Biochemist: What is the target?

Structural biologist: A Leptonema protein annotated as type IV pilus assembly PilZ, possibly just one domain of it. The site combines a strand and its flanking loops with a helix near the C-terminus. The structures are computed, as is the direction of every binding change, and no measurement confirms them.

Biochemist: The target sequence is: MPDFTSDAQLRDPSKQKRRNARIAVRIEAEFRMAGESATHPADLIDLGTGGIGLTARMPLYPGDRLILSFRLEDRYIEASVVVSRASGKNFGVIFEDPDDPAIGHVQDYIQKKFFAR

The starting antibody Fv is: VH: EVQLLESGGGVVQPGGSLRLSCAASGFTLSNSAINWVRQAPGRGLEWVSAILVGLGTTYYADSVKGRFTISRDNSKNTLYLQMNSLRAEDTAVYYCAKSDLIDVDDEPIRVLEYWGQGTLVTVSS VL: DIVMTQSPLSLPVTPGEPASISCRSSQSLLSRSGNSDLDWYLQKPGQSPQLLIYLASNRFSGVPDRFSGSGSGTDFTLKISRVEAEDVGVYYCMQLIQIPHTFGQGTRLEIK

Folding the sequences together gives this model.
């Protein structure tokens, strides 16, 4: 699976050691455009602490702000995200708030998923 | 094309140390788990350790815990296995193997899809 | 730790005949989704292991359809419908449901 998140961000040289974990997924999701109430379906195709890849049937453009909703096992996640890149029906989004609790939930999910005790 | 190349094997006395390298090409390490699997001469396969590369989280078999440490060179797409306090039973060919991190409908897929050629470690007086 | 037990450990086969390898785990390998987290690997002479089957029954890309996996829970079987000379090597089952991930002892398949 291609990495949809890291290449769109300007890198600060002082943060070169920043970690960026991601996994390929297939998770049903919904989003709404910021300031709107209508929801639209999406599918997550990758999930990472630096951003999320998704597919959608409507056009999205870099800079668009979304409220993205999905479930990780028993936990419902709602996150404010910004479209960072678009290619056909595939879109990369990044978390608008670097302190969004959703980032911690994604990290916890990845850590516990693949090497269970 | 995904490739893994182990190096750093050799002969060492009991109690000694070696550092193995796993050089990766054709993929981005942060999207992967890398496993170390060893095979004593004429014997079966043994899982040794793994790293979730993007998070830096590491896992070790009890037989090596406290003696072996995985580290990463962020600038070189390379992982290292530092092996300290080596024992005769650590004698083996050491493979690194790549798993993509894939979760489809709550089913994790972590197969050992790509393997290097292996590097031989001999612990001998 | 989950112990994986293979039988037979040595398997001489006449070319063109079927082969069957058994793998048993000391604990259930069922995941939350109901799949069994059991792989089969082949190590040909002088080579690194290669993946054949994952999640008990799924053939990996490029693996010939004469290879099939079956079983669930604790009992698993790898079958080769017609053995060819290129199938020589050591076959390992591996559980991935919990760490440490563990392999069976291996089954050496040889042409007699």
């Amino acid at each position: 699976m291609p990495d949809f998140t890291s290449d769109a961000q300007l890198r600060d040289p002082s943060k070169q050691k920043r970690r960026n974990a991601r996994i390929a997924v297939r998770i049903e999701a919904e989003f709404r455009m910021a300031g709107e109430s209508a929801t639209h379906p999406a599918d997550l195709i990758d999930l990472g602490t630096g951003g999320i890849g998704l597919t959608a049937r409507m056009p999205l453009y870099p800079g668009d702000r979304l409220i993205l909703s999905f479930r990780l096992e028993d936990r419902y996640i709602e996150a404010s995200v910004v479209v960072s890149r678009a290619s056909g029906k595939n879109f990369g989004v990044i978390f608008e708030d670097p302190d969004d609790p959703a980032i911690g939930h994604v990290q916890d999910y990845i850590q516990k998923k693949f090497f269970a005790r | 094309e995904v490739q893994l190349l182990e190096s750093g094997g050799g002969v060492v006395q009991p109690g000694g140390s070696l550092r193995l390298s796993c050089a990766a090409s054709g993929f981005t390490l942060s999207n992967s788990a890398i496993n170390w699997v060893r095979q004593a001469p004429g014997r079966g396969l043994e899982w040794v350790s793994a790293i979730l590369v993007g998070l830096g989280t590491t896992y070790y078999a009890d037989s090596v815990k406290g003696r072996f440490t995985i580290s990463r060179d962020n600038s070189k797409n390379t992982l290292y296995l530092q092996m300290n306090s080596l024992r005769a039973e650590d004698t083996a060919v050491y493979y690194c193997a790549k798993s993509d991190l894939i979760d489809v409908d709550d089913e994790p897929i972590r197969v050992l899809e790509y393997w290097g050629q292996g590097t031989l470690v001999t612990v001998s007086s | 730790d989950i112990v994986m037990t293979q039988s037979p450990l040595s398997l001489p086969v006449t070319p063109g005949e079927p082969a069957s390898i058994s793998c048993r785990s000391s604990q259930s390998l069922l995941s939350r989704s109901g799949n069994s987290d059991l792989d089969w690997y082949l190590q040909k002479p002088g080579q690194s292991p290669q993946l054949l089957i994952y999640l008990a029954s799924n053939r990996f890309s490029g693996v010939p359809d004469r290879f099939s996996g079956s079983g669930s829970g604790t009992d698993f079987t790898l079958k080769i419908s017609r053995v060819e000379a290129e199938d020589v090597g050591v076959y390992y089952c591996m559980q991935l449901i919990q760490i440490p991930h563990t392999f069976g002892q291996g089954t050496r398949l040889e042409i007699k």

Numbering is sequential along each chain, and residues without a heavy or light label are the target's. What happens with heavy N35Q+G54Y+L55I+L101A?

Structural biologist: Heavy N35 grazes F115, and heavy G54 pairs backbones with N20. Heavy L55 bonds to R19 and nestles among A21, Q107, I110 and Q111, while heavy L101 rests on I23 and F114 and pairs backbones with A24. The set is predicted to impair binding. No reliable placement emerges, perhaps because alanine removes hydrophobic bulk or tyrosine crowds the loop.

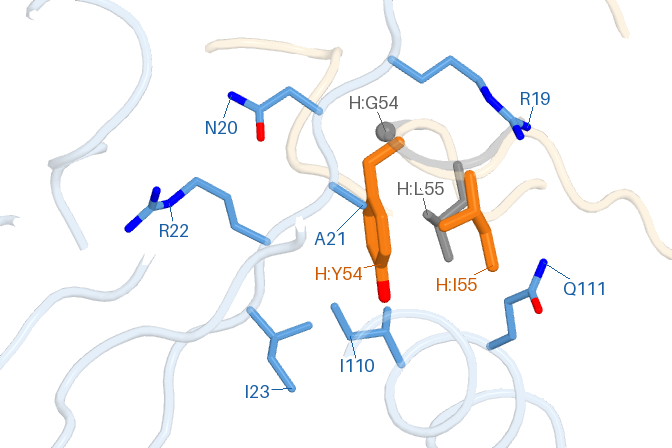
Heavy L55I+G54Y overlaid near target N20, A21 and Q111, with old side chains gray, new ones orange and target residues blue. Only one of the repeated predictions is pictured each time, with dashes for its possible hydrogen bonds; only those that persist from model to model count as bonds in the text.

Biochemist: From the starting template again, heavy T58I+D103Y?

Structural biologist: Heavy T58 has no lasting contact. Heavy D103 pairs backbones with A24 and R26, hydrogen-bonds to Y109 and forms a salt bridge with K113. Together they are predicted to impair binding. The complex is too uncertain to read, though losing that bridge may matter in this setting.

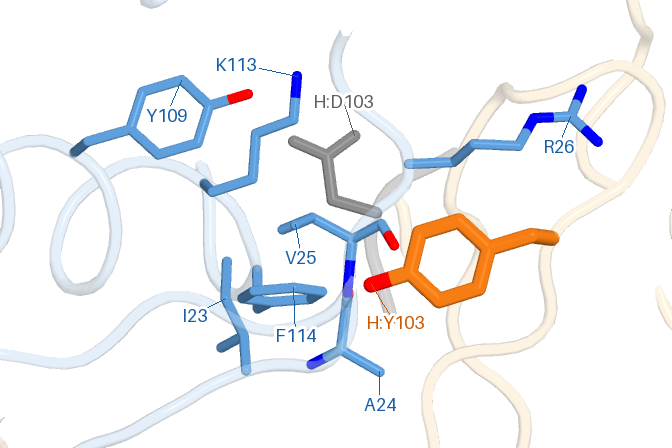
Heavy D103Y overlaid near target A24, Y109 and K113.

Biochemist: And heavy N31T+Y59K+L101E+E107D?

Structural biologist: Heavy N31 leans on R22, heavy Y59 covers F115 and bonds to the Q111 backbone, heavy L101 sits against I23 and F114, and heavy E107 brushes K113. This round is predicted to impair binding. The pose is unresolved, but putting charges beside hydrophobic residues is plausibly costly.

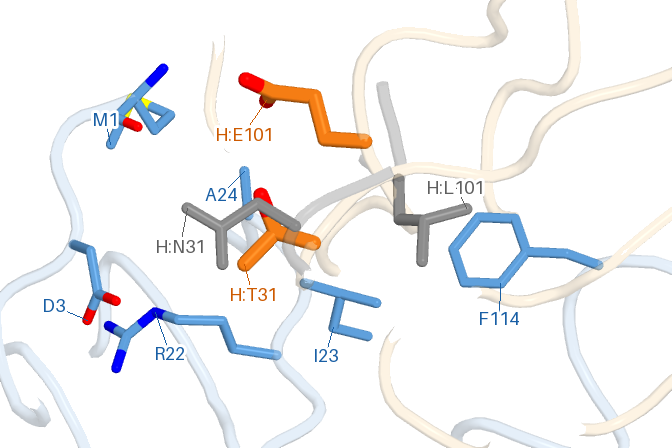
Heavy L101E+N31T overlaid near target R22, I23 and F114.

Biochemist: What about heavy S30D+D103Y+R110N with light D37E?

Structural biologist: Heavy S30 skims N20 through R22, heavy D103 holds the strand, Y109 and K113, and heavy R110 lies on F114, bonding to its backbone. Light D37 has no steady partner. The combination is predicted to improve binding and becomes the template. In an adjusted pose, heavy Y103 rests on A24 and bonds to its backbone, heavy N110 bonds to the K113 backbone and to R117, and heavy D30 grazes N20. Light E37 bridges to R117, presumably through its longer reach. Heavy D103Y has now fared both ways, so its companions evidently matter.

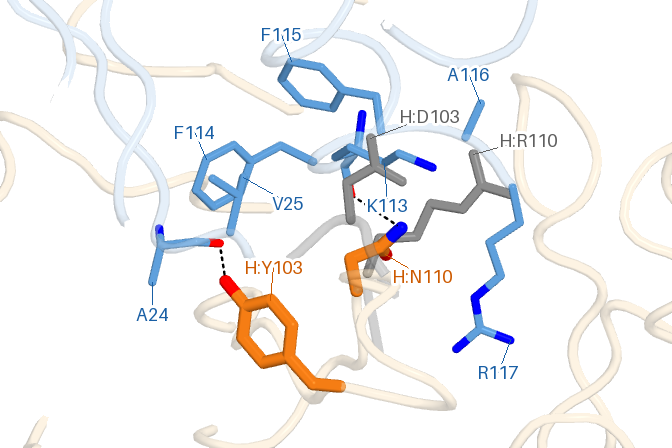
Heavy D103Y+R110N near target A24, K113 and F114, with the old binder overlaid on the new pose.

Biochemist: On that template, heavy A33G+S99A+D106S+V111N?

Structural biologist: Heavy A33 touches F114 and F115, heavy S99 brushes F114, heavy D106 lies against R26, and heavy V111 grazes R117. These mutations are predicted to impair binding severely. No dependable complex results; trimming side chains beside the phenylalanines may leave gaps.

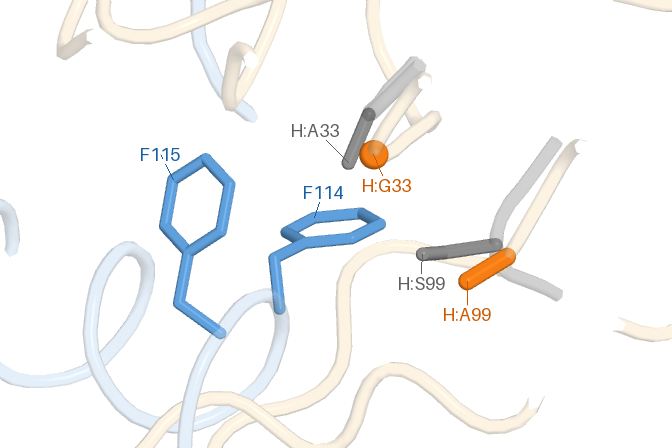
Heavy A33G+S99A overlaid near target F114 and F115.

Biochemist: Then heavy E107D with light L96A+I99V+H101R?

Structural biologist: Heavy E107 bridges to K113 but sits near the like-charged E73. Light L96 holds R117, light I99 rests on F115, and light H101 bonds to the F115 backbone. Here the change is predicted to impair binding greatly. The placement is uncertain, but shorter side chains could lose their reach, and arginine might repel R117.

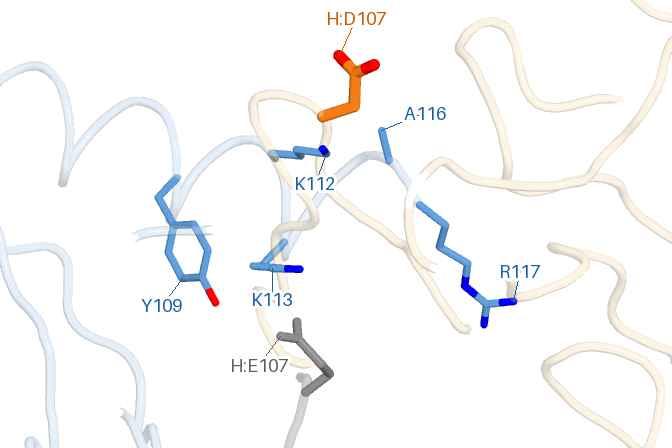
Heavy E107D overlaid near target Y109 and K113.

Biochemist: How does heavy L52Q+L55G+P108V with light S31G fare?

Structural biologist: Heavy L52 lies across Q111, F114 and F115, heavy L55 meets A21, Q107 and Q111, heavy P108 touches K113, and light S31 skims R117. The variant is predicted to impair binding sharply. It finds no convincing pose, plausibly because the helix loses the greasy cover of both leucines.

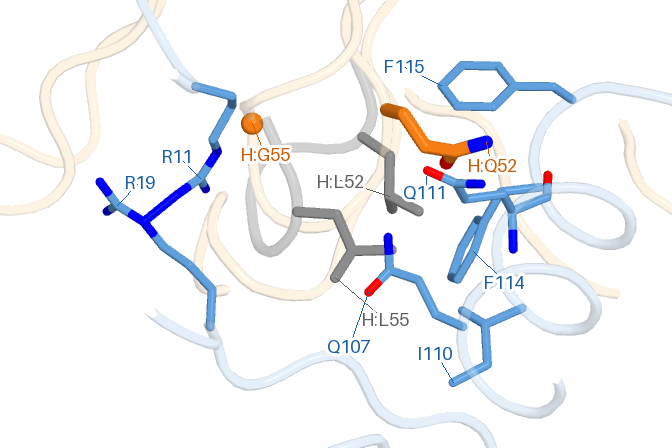
Heavy L52Q+L55G overlaid near target Q111, F114 and F115.

Biochemist: And heavy N31D with light R32K?

Structural biologist: Heavy N31 leans on R22 and bonds to its backbone, while light R32 has no regular partner. Binding is predicted to stay about the same, so the template stands. Heavy D31 loses R22 and only brushes F114, while light K32 bridges to D74. The loss and gain may cancel.

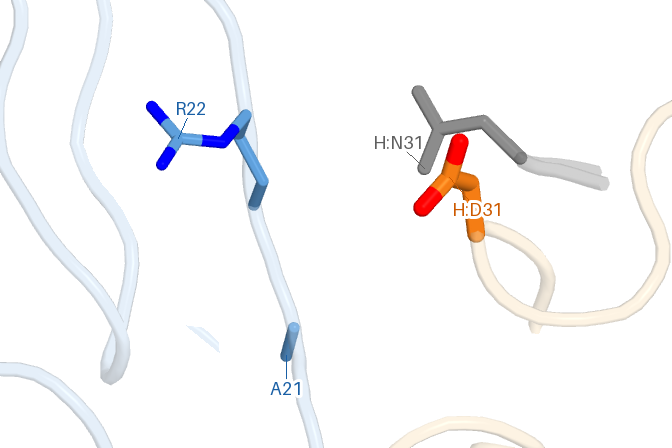
Heavy N31D near target A21 and R22.

Biochemist: What of heavy N31D+Y103D with light E37D+I99V?

Structural biologist: Heavy N31 holds R22, heavy Y103 holds A24, light E37 bridges to R117, and light I99 rests on F115. This is predicted to impair binding. The antibody docks differently, with heavy D31 bonding to T49 and G50, and heavy D103 meeting A24, Y109 and K113. Light D37 loses R117 and light V99 scarcely reaches F115, so shortening them may outweigh the new bonds.

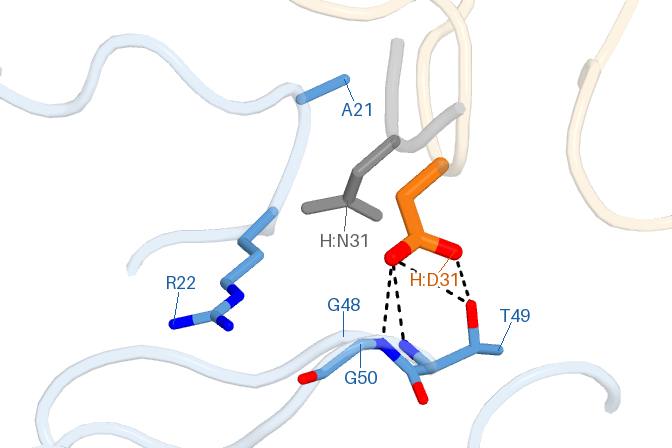
Heavy N31D near target R22, T49 and G50, with the old binder overlaid on the new pose.

Biochemist: Next, heavy V53E+T57N?

Structural biologist: Heavy V53 makes no persistent contact, and heavy T57 hydrogen-bonds to Q111. The pair is predicted to impair binding. Heavy N57 keeps the bond and heavy E53 finds no partner, but the antibody moves and heavy L52 leaves Q111. The mutated residues' contacts don't explain the result.

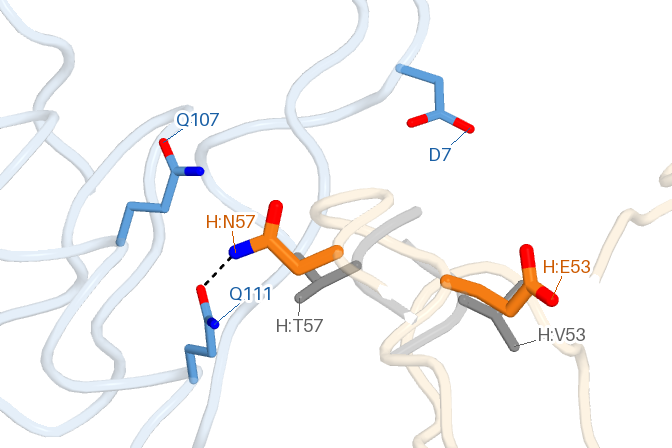
Heavy T57N+V53E near target Q107 and Q111.

Biochemist: And heavy V53Y+G56T?

Structural biologist: Heavy V53 again lacks a partner, and heavy G56 just grazes D7. They are predicted to impair binding heavily. No trustworthy pose appears; the CDR-H2 turn may need glycine's flexibility or lack room for tyrosine.

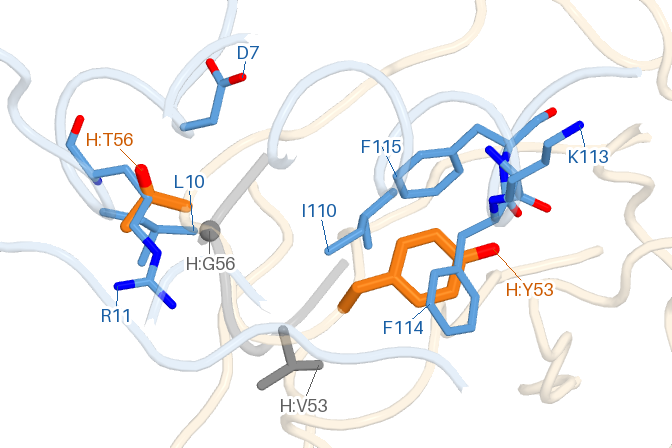
Heavy V53Y+G56T overlaid near target D7, I110 and F114.

Biochemist: What about heavy L52P+T57L+I109V with light L96Y?

Structural biologist: Heavy L52 covers Q111 and both phenylalanines, heavy T57 bonds to Q111, heavy I109 brushes R117, and light L96 pairs backbones with R117. The round is predicted to impair binding by a wide margin. The docking is unclear, but proline could distort CDR-H2, and leucine cannot replace threonine's hydroxyl.

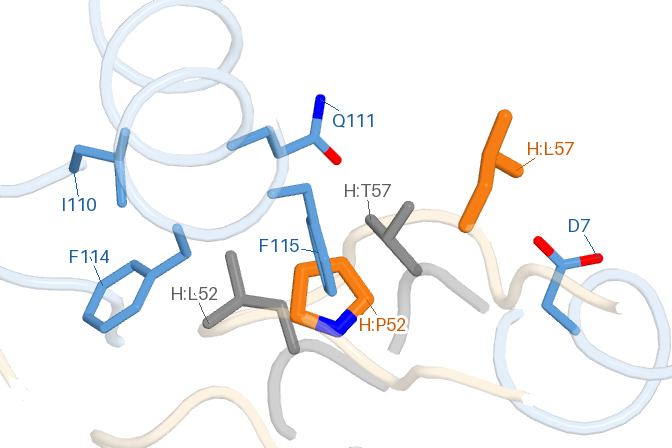
Heavy L52P+T57L overlaid near target Q111, F114 and F115.

Biochemist: Now heavy S99T+P108L+L112I with light H101Y?

Structural biologist: Heavy S99 skims F114, heavy P108 touches K113, heavy L112 has no stable contact, and light H101 bonds to the F115 backbone. The set is predicted to improve binding greatly and becomes the template. Heavy T99 now presses on F114, and heavy L108 adds a backbone hydrogen bond to K113. Heavy I112 stays clear of the target, and light Y101 grazes both phenylalanines. As the antibody resettles, heavy Y103 moves to V25 and R26. Threonine's methyl and the backbone NH that proline lacks may both help, though neither is isolated.

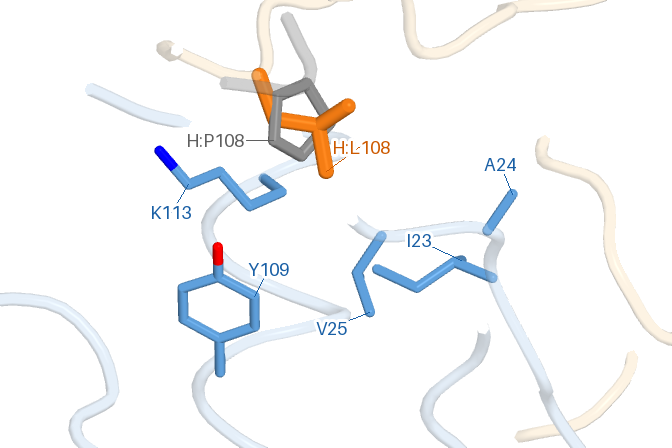
Heavy P108L near target Y109 and K113.

Biochemist: From there, heavy D30S+N110P?

Structural biologist: Heavy D30 now hydrogen-bonds to N20, and heavy N110 rests on F114, bonding to its backbone. These are predicted to impair binding severely. In a different pose, heavy S30 loses N20 and heavy P110 only brushes F114 and R117. Proline cannot donate a hydrogen bond, a likely part of the cost.

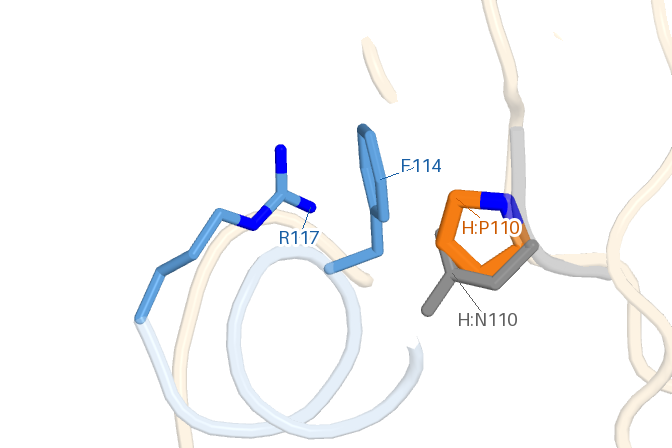
Heavy N110P near target F114 and R117, with the old binder overlaid on the new pose.

Biochemist: And heavy T99S+Y103D+N110P with light E37D?

Structural biologist: Heavy T99 and heavy N110 hold F114, heavy Y103 lies along V25 and R26, and light E37 bridges to R117. The combination is predicted to impair binding greatly. Heavy S99 and heavy P110 still touch F114, but the hydrogen bond to it is gone, and neither aspartate finds a partner. The antibody also slips from R22, suggesting that several anchors loosen together.

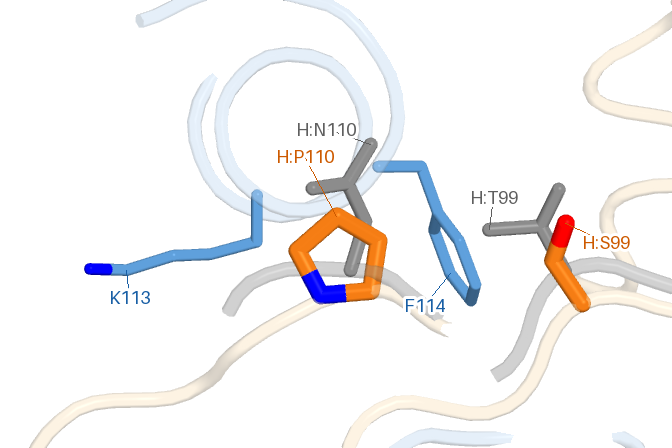
Heavy N110P+T99S near target K113 and F114, with the old binder overlaid on the new pose.

Biochemist: What about heavy N31D with light E37R?

Structural biologist: Heavy N31 holds R22, and light E37 has its salt bridge with R117. The pair is predicted to improve binding and is carried forward. Heavy D31 keeps the R22 contacts, light R37 merely grazes A116, and heavy G54 and heavy L55 engage N20. The bridge is apparently dispensable here. Aspartate may suit the positive R22, but its earlier mixed results argue against sole credit.

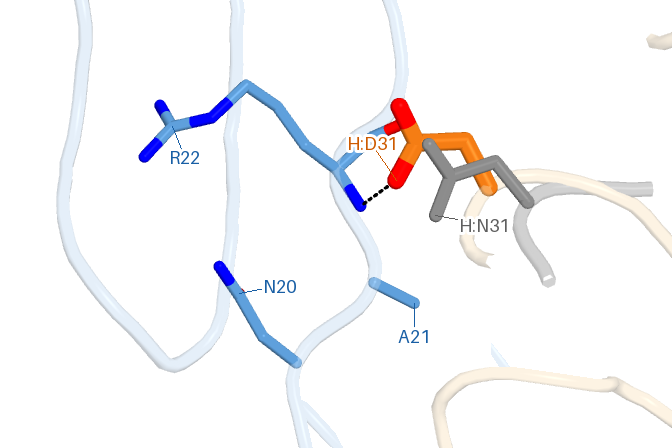
Heavy N31D near target N20, A21 and R22.

Biochemist: On that template, heavy D30L+G54K+L101Q with light I99Y?

Structural biologist: Heavy D30 skims N20 and A21, heavy G54 pairs backbones with N20, heavy L101 sits among I23, K113 and F114, and light I99 rests on F115. This is predicted to impair binding sharply. No credible complex emerges; glutamine may be too polar for that pocket, and lysine may be unwelcome near R19.

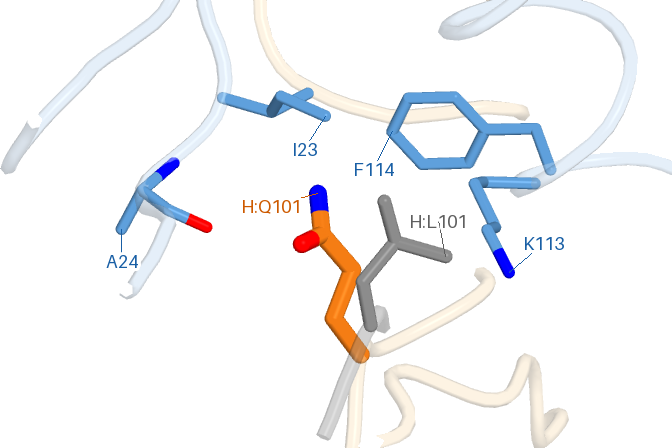
Heavy L101Q overlaid near target I23, K113 and F114.

Biochemist: Which design is best overall?

Structural biologist: The one with heavy S30D+N31D+S99T+D103Y+P108L+R110N+L112I and light D37R+H101Y. It is predicted to improve binding greatly over the start, with a confidently modelled interface.

Its sequence is: VH: EVQLLESGGGVVQPGGSLRLSCAASGFTLDDSAINWVRQAPGRGLEWVSAILVGLGTTYYADSVKGRFTISRDNSKNTLYLQMNSLRAEDTAVYYCAKTDLIYVDDELINVIEYWGQGTLVTVSS VL: DIVMTQSPLSLPVTPGEPASISCRSSQSLLSRSGNSRLDWYLQKPGQSPQLLIYLASNRFSGVPDRFSGSGSGTDFTLKISRVEAEDVGVYYCMQLIQIPYTFGQGTRLEIK

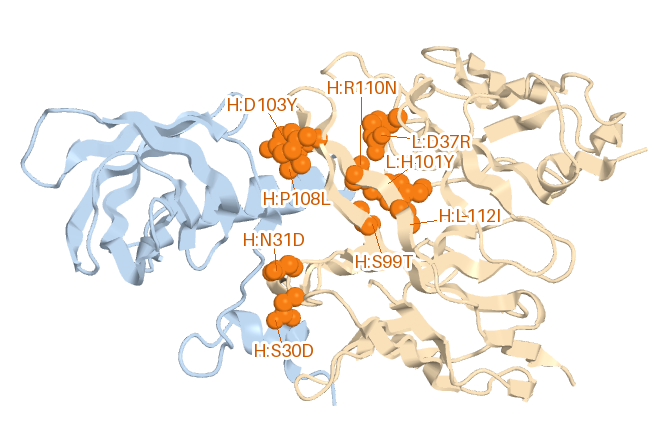
The final complex, target pale blue and binder pale orange, with side chains that differ from the start as orange spheres.

Biochemist: So what does this target want?

Structural biologist: The predictions favor close, largely hydrophobic cover of F114 and F115 from heavy A33, L52, Y59, T99 and L101, and from light I99 and Y101. Heavy L101 also reaches I23, and heavy L55 spans A21 and the helix. Around that core they favor hydrogen bonds: heavy D31 to R22, heavy G54 to N20, heavy T57 to Q111, heavy Y103 to R26, heavy L108 to K113, heavy N110 to F114 and light Y101 to F115.

They disfavor shrinking or adding polarity to the core leucines, replacing the glycines at heavy 54 and 56, and putting proline at heavy 52 or 110. Since the mutations come in groups, these preferences are inferences rather than isolated effects.